# Reading a minibinder's interface with S100-A11

A lone tryptophan, the only one in the target chain, sat on a helix among the hydrophobic side chains of the binding site. The target was protein S100-A11 from Clupeocephala, and the binder was a helical miniprotein of 92 residues.

Target sequence: MESAINVLVAQFKTFASKDGSSHTLSKEEFQTLVVSQLPNLVKNASDPAVIDNLMSSLDENNDGELTFQEFWQLIGKLASTHGGFSQ

Starting binder: SLERRENIEFFAEELARVLRQGKARVARLMLPPIRVFAMEARRAGDREAMRFDRALLRRLLAVFLRHRRRNGGSPDIELAIAMTRSYIAALQ

Backbone model:
């Protein structure tokens, strides 16, 4: 099993904006990351509604950006829910 | 590798940031992934990576101990300290 830290940190850093902060991830960047790098974690992640539902659970300020810890908590929630929101 | 080291350092720094924000439970919940990461190096027999991971865990232990000293203990902080000590021992 690949280490979650290697996969998630590398992809978070790659997808996070270079606009002065490498610590936040947009909704579009999150979806692309999950679909391309974590396909077994989220069923039907290509569906924007699936991604919207996931982000709404943790993005409390509703700015459409995830901090690394929000991203990490969301991934942990998905791992604990037997396939997440894909069904 | 350099990328591997950069990744675990980034994760540990984010854990420390979360702890500075007072989110001790979130910081504690970020520890099990570090165990999985370190066990990957152990399983691969990568002694240099294991040495690096052990040193990083010792630095995290110091961060948790400093936080307890400055802010007082809590169930999440005491558990984080115990977990980190256990992870270090597993890499001996």
């Amino acid at each position: 099993m690949e280490s979650a830290i290697n996969v998630l940190v590398a992809q978070f850093k790659t997808f996070a904006s270079k606009d002065g902060s490498s610590h936040t991830l947009s909704k579009e960047e999150f979806q692309t990351l999950v679909v391309s790098q974590l396909p077994n974690l989220v069923k039907n992640a290509s569906d924007p509604a699936v991604i919207d539902n996931l982000m709404s659970s943790l993005d409390e300020n509703n700015d459409g950006e995830l901090t690394f810890q929000e991203f990490w908590q969301l991934i942990g929630k998905l791992a604990s829910t037997h396939g997440g929101f894909s069904q | 590798s350099l990328e591997r080291r950069e990744n675990i350092e980034f994760f540990a720094e984010e854990l420390a940031r979360v702890l500075r924000q007072g989110k001790a439970r979130v910081a504690r919940l970020m520890l099990p992934p570090i165990r999985v990461f370190a066990m990957e190096a152990r399983r691969a027999g990568d002694r240099e990576a294991m040495r690096f991971d052990r040193a990083l865990l010792r630095r995290l232990l110091a961060v948790f101990l400093r936080h307890r000293r400055r802010n007082g203990g809590s169930p999440d902080i005491e558990l984080a300290i115990a977990m980190t000590r256990s992870y270090i021992a597993a890499l001996q």

All structures were computed, and each change in binding reflects how a structure prediction model scored that variant's interface, with nothing measured.

At the start, that tryptophan, W72, was met by binder F11 and P33. The binder's first helix lay across target I5, V9, F12, K13 and F68, while its second ran from target Q69 and Q73 toward S3. Each candidate carried a mutation in the template, meaning the best binder so far.

## 1. V26T

With V26T, predicted binding was greatly improved. In helix 2, valine had rested against target Q69 and Q73, whereas threonine kept only Q69. The binder also shifted: its R4 formed a salt bridge with target E2 and met N6, and its N7 hydrogen-bonded to target K13, while binder F10, F11 and M30 gave up some packing. A hydroxyl may suit the polar glutamine surface better than a methyl, though the benefit could also have come from the new pose. This candidate became the template.

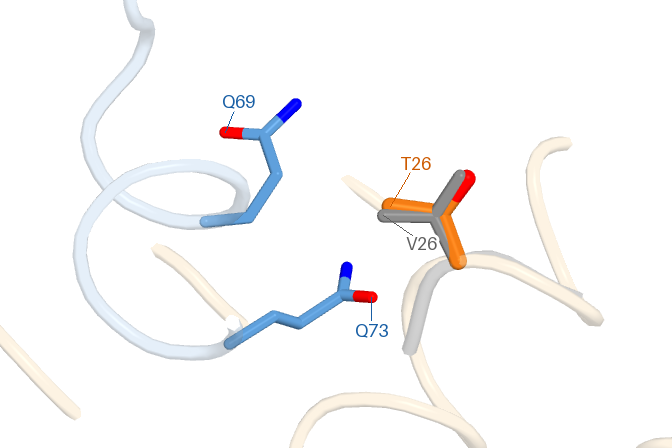
V26T beside target Q69 and Q73, with the old binder laid onto the new pose, the old side chain gray, the new one orange and target residues blue. Dashes in these pictures mark polar contacts in a single prediction; the text counts only contacts that most of the models share.

## 2. E48R

Predicted affinity increased with E48R. The helix 3 glutamate had no stable partner, and arginine only grazed target M1 and E2. The pose moved again, bringing binder F10, M30 and I34 onto target F12, F68 and I5, respectively, as binder R4 and I8 lost some packing. Reversing the charge near target E2 plausibly replaced repulsion with attraction. The mutation was carried forward alongside V26T.

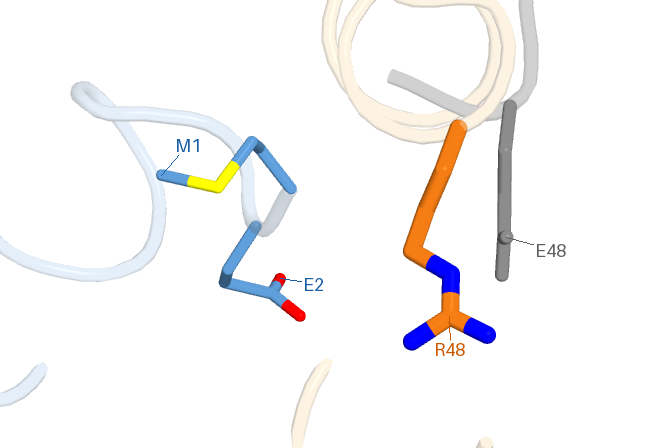
E48R near target M1 and E2, with the old binder superposed on the new pose.

## 3. L29W

L29W made the design far less likely to bind, by the model, and was dropped. Leucine in helix 2 had only brushed target Q73, yet with tryptophan the binder could not be placed reliably. There may have been too little room for an indole at this rim position, but no dependable contacts were available to confirm that.

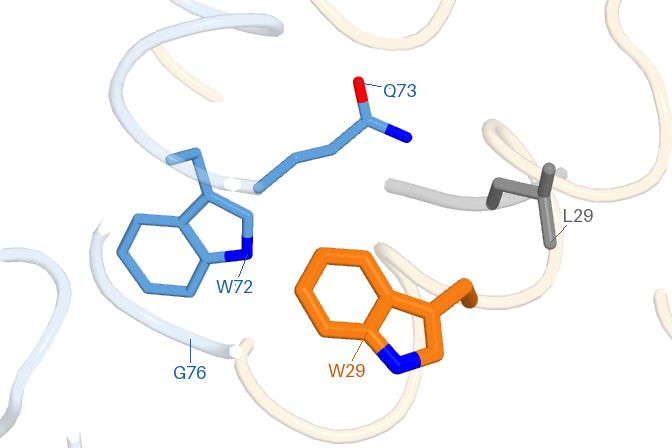
L29W with target W72, Q73 and G76.

## 4. E6Q

The E6Q candidate was inferior by the score and was set aside. Both side chains made only glancing contact from helix 1 to target K13, so removing the negative charge may have weakened a longer-range attraction to the lysine. Elsewhere, helix 1 gained contacts with target E2 and N6, but binder I34 and F37 came off target I5, and F37 also left I75.

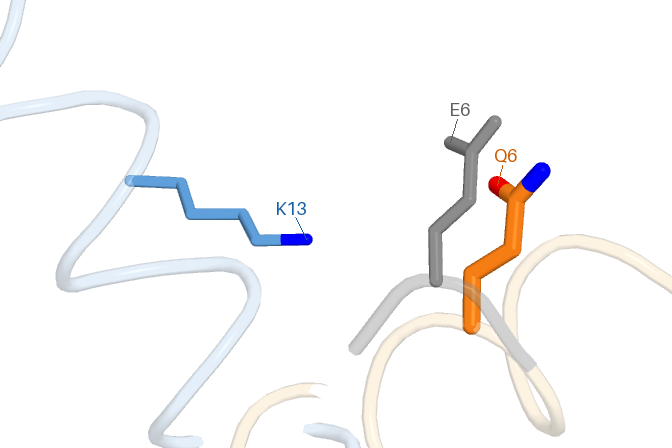
E6Q beside target K13.

## 5. D53E

Predicted binding was essentially unchanged by D53E, so the template stood. Aspartate and glutamate each hydrogen-bonded from helix 3 to target S3, suggesting that the carboxylate could reach its partner from either length of side chain.

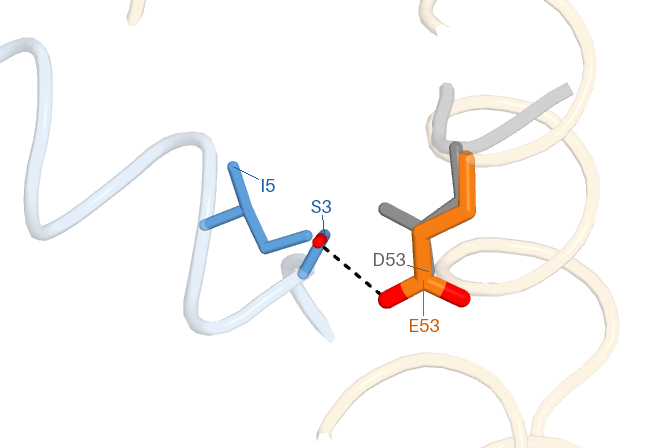
D53E with target S3 and I5.

## 6. R69K

R69K left predicted affinity about where it was and was not retained. Neither residue at this helix 3 position engaged the target steadily, and the positive charge was conserved. Binder F37 lost its contact with target A79 at no evident cost.

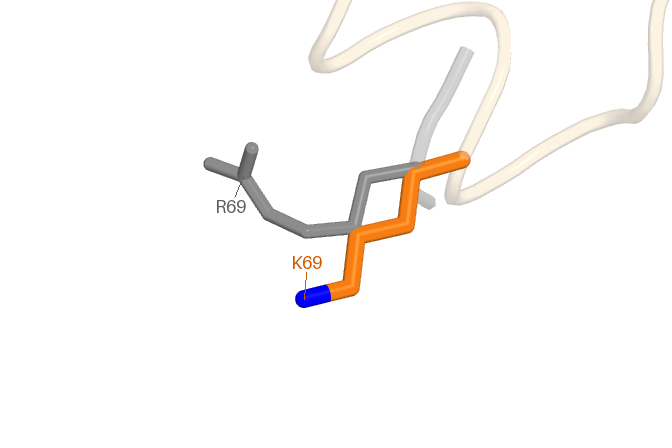
R69K, with no target residue near enough to draw.

## 7. R17K

By the score, R17K was level with the template, which stayed in place. This exchange of basic residues lay in helix 1, but neither side chain had a lasting partner on the target, so there was probably little to disturb.

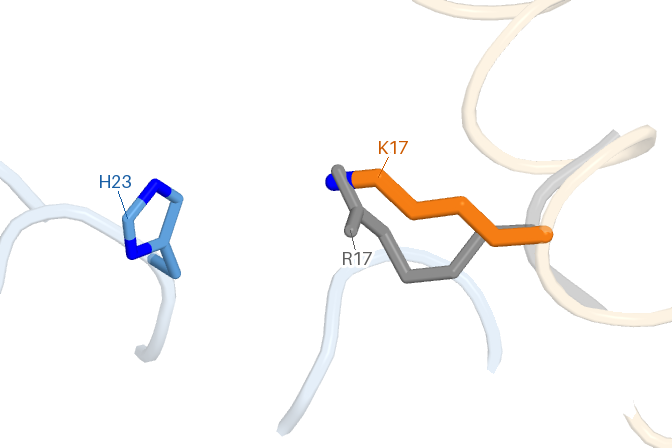
R17K near target H23.

## 8. L29P

Predicted affinity decreased sharply with L29P, and leucine was kept. Proline actually sat more firmly against target Q73, and some contacts formed elsewhere, but binder I34 and F37 lost target I5 and binder D46 lost target M1. Proline lacks the backbone amide hydrogen that a helix uses for bonding. Like tryptophan, though by different means, it may have upset the seating of helix 2.

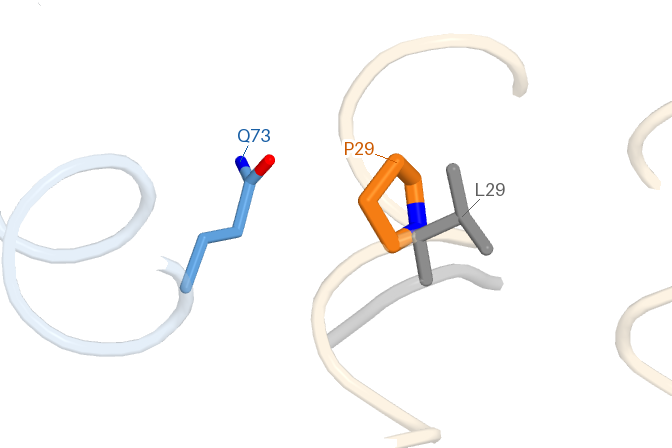
L29P beside target Q73.

## 9. D46G

The model found D46G about as likely to bind as the template, and it was not adopted. Aspartate, in the loop between helices 2 and 3, had leaned on target M1, which glycine hardly reached. Binder A44 picked up M1, and binder V36 and E40 met target F85. These gains perhaps offset both the missing side chain and a lost contact between binder F37 and target A79.

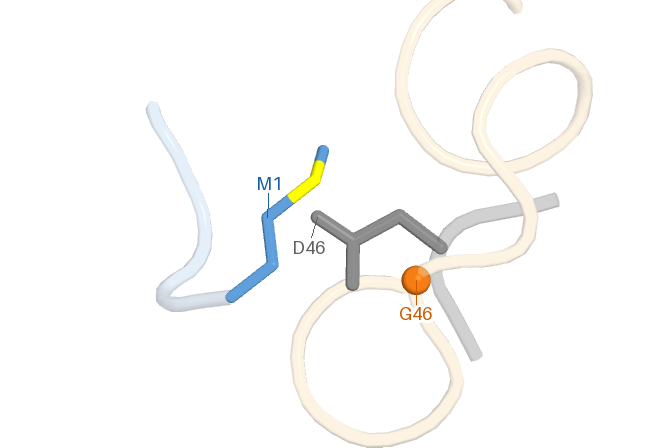
D46G beside target M1.

## 10. F52T

F52T reduced predicted binding and was discarded. From helix 3, the phenyl ring had covered target S3, I5 and N6, whereas threonine touched only E2. Binder I34 and F37 also lost target I5, and F37 lost I75, although binder R4 and I8 gained packing. A small polar residue apparently could not replace the ring's broad surface against the start of the target's first helix.

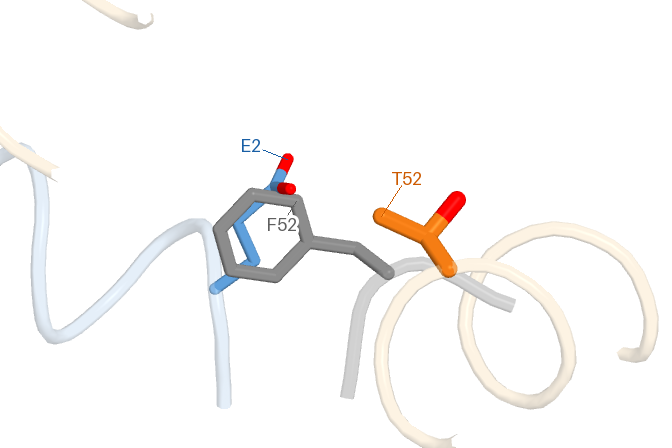
F52T near target E2, with the old binder superposed on the new pose.

## 11. F10L

Predicted affinity held roughly steady with F10L, leaving the template as it was. The helix 1 phenylalanine had nestled among target V9, F12, K13 and F68, and leucine retained all but F12. Binder E14 gained a hydrogen bond to the backbone of target Q69, while binder M30 and F37 shed some packing. An aliphatic side chain seemed able to do most of the ring's work.

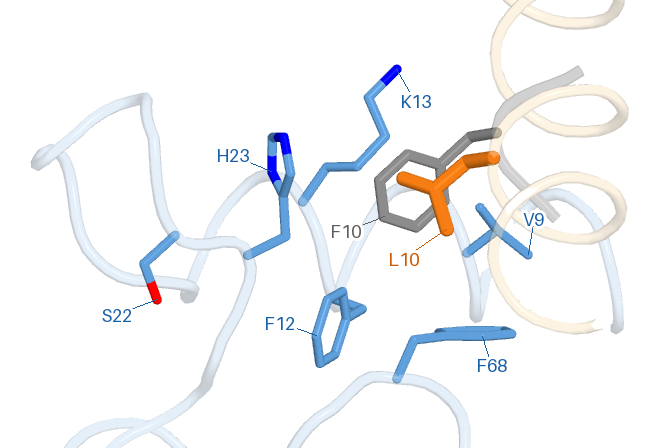
F10L among target V9, F12, K13, S22, H23 and F68.

## 12. F10Q

F10Q was far inferior by the score and went no further. The ring's packing against target V9, F12, K13 and F68 gave way to a complex with no trustworthy arrangement. Since leucine had been tolerated, polarity was a likelier cause than lost aromaticity: an amide is costly to bury without hydrogen-bond partners.

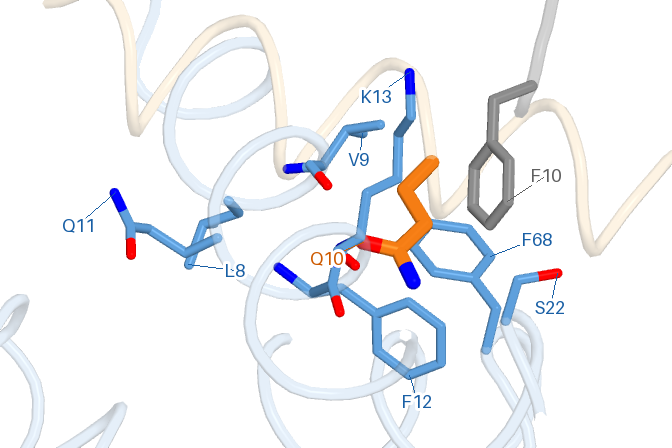
F10Q laid onto the template's pose, with target L8, V9, Q11, F12, K13, S22 and F68.

## 13. D46F

With D46F, predicted binding was severely reduced, so aspartate stayed. It had rested on target M1, but the phenylalanine variant had no well-defined binding mode from which to read contacts. Glycine had been accepted here, which argued against the lost charge as the cause and suggested that the loop could not accommodate a bulky ring.

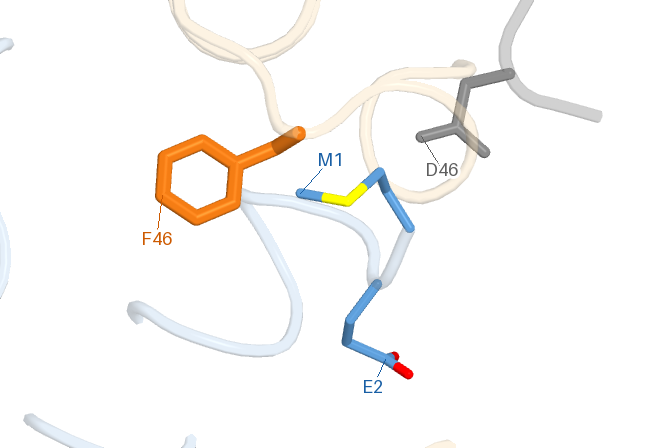
D46F laid onto the template's pose, near target M1 and E2.

## 14. R17S

R17S made no appreciable difference to predicted affinity and was not taken up. Serine, like arginine and lysine, formed no persistent contact with the target. Neither length nor positive charge appeared to matter at this helix 1 position.

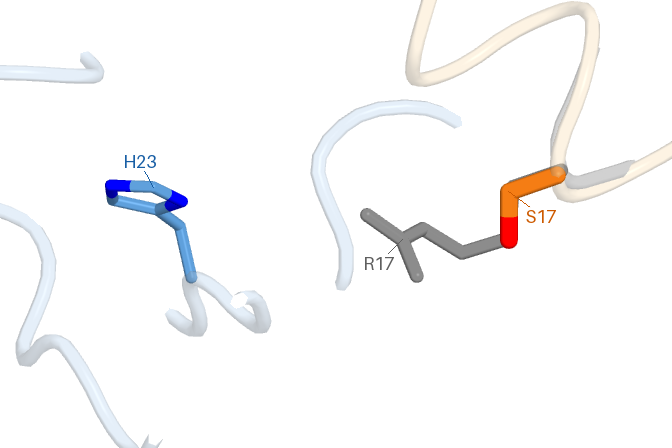
R17S near target H23.

## 15. F10K

The model judged F10K much less likely to bind, and the template kept phenylalanine. Where the ring had lain against target V9, F12, K13 and F68, lysine yielded no reliable docking. As with glutamine, a polar group probably suited this hydrophobic patch poorly, and target K13 may have added repulsion.

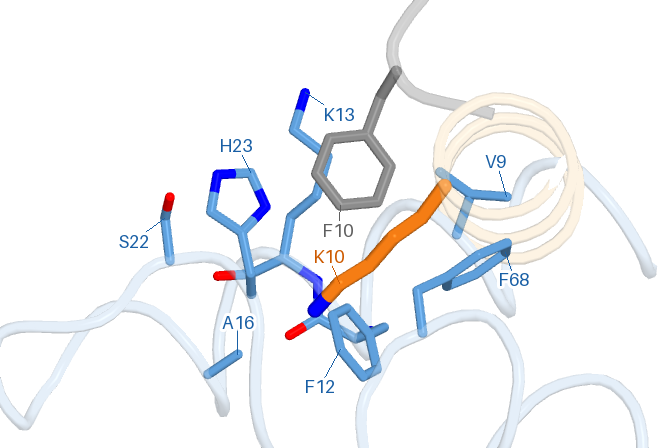
F10K laid onto the template's pose, with target V9, F12, K13, A16, S22, H23 and F68.

## 16. D53H

Predicted affinity decreased with D53H, which was not kept. Histidine preserved the hydrogen bond from helix 3 to target S3 and added packing against I5, so the contacts did not explain the decline. Given that glutamate had been tolerated, a negative charge may be preferred here, perhaps because the amino end of the target's first helix carries a partial positive charge.

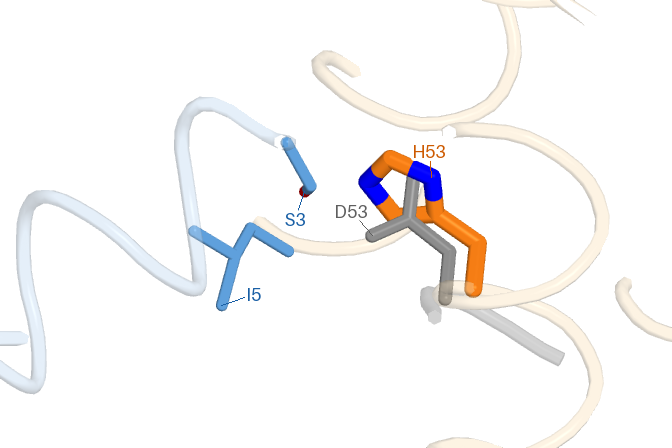
D53H with target S3 and I5.

## What the target wants from a binder

The best design carried V26T and E48R. It was far superior to the start by the score, and its interface was predicted with confidence.

Final binder: SLERRENIEFFAEELARVLRQGKARTARLMLPPIRVFAMEARRAGDRRAMRFDRALLRRLLAVFLRHRRRNGGSPDIELAIAMTRSYIAALQ

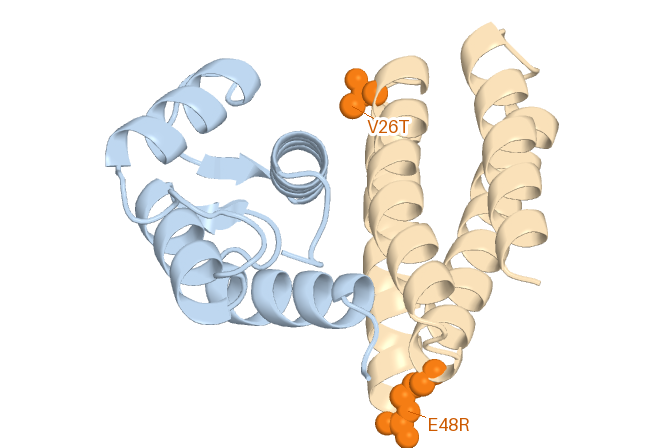
The final complex, with the target pale blue, the binder pale orange and the side chains changed by V26T and E48R as orange spheres.

The predictions favored hydrophobic coverage of target I5, V9, F12, F68 and W72. Binder position 10 called for a sizeable nonpolar residue, phenylalanine or leucine, and position 52 did better with phenylalanine than with threonine. Binder F11, M30, P33, I34 and F37 surrounded target W72, although none was mutated to test its role. Several inferior candidates lost the packing of binder I34 and F37 against target I5, which suggests it is worth preserving.

Around that core, the model preferred threonine to valine at binder position 26 beside target Q69, and arginine to glutamate at 48 near target E2. It also favored acidic residues at binder positions 6 and 53, near target K13 and S3, respectively. Binder positions 17 and 69 tolerated the substitutions tried. The predictions weighed most heavily against a polar or charged residue at binder position 10, tryptophan or proline at 29, and a bulky ring in the loop at 46.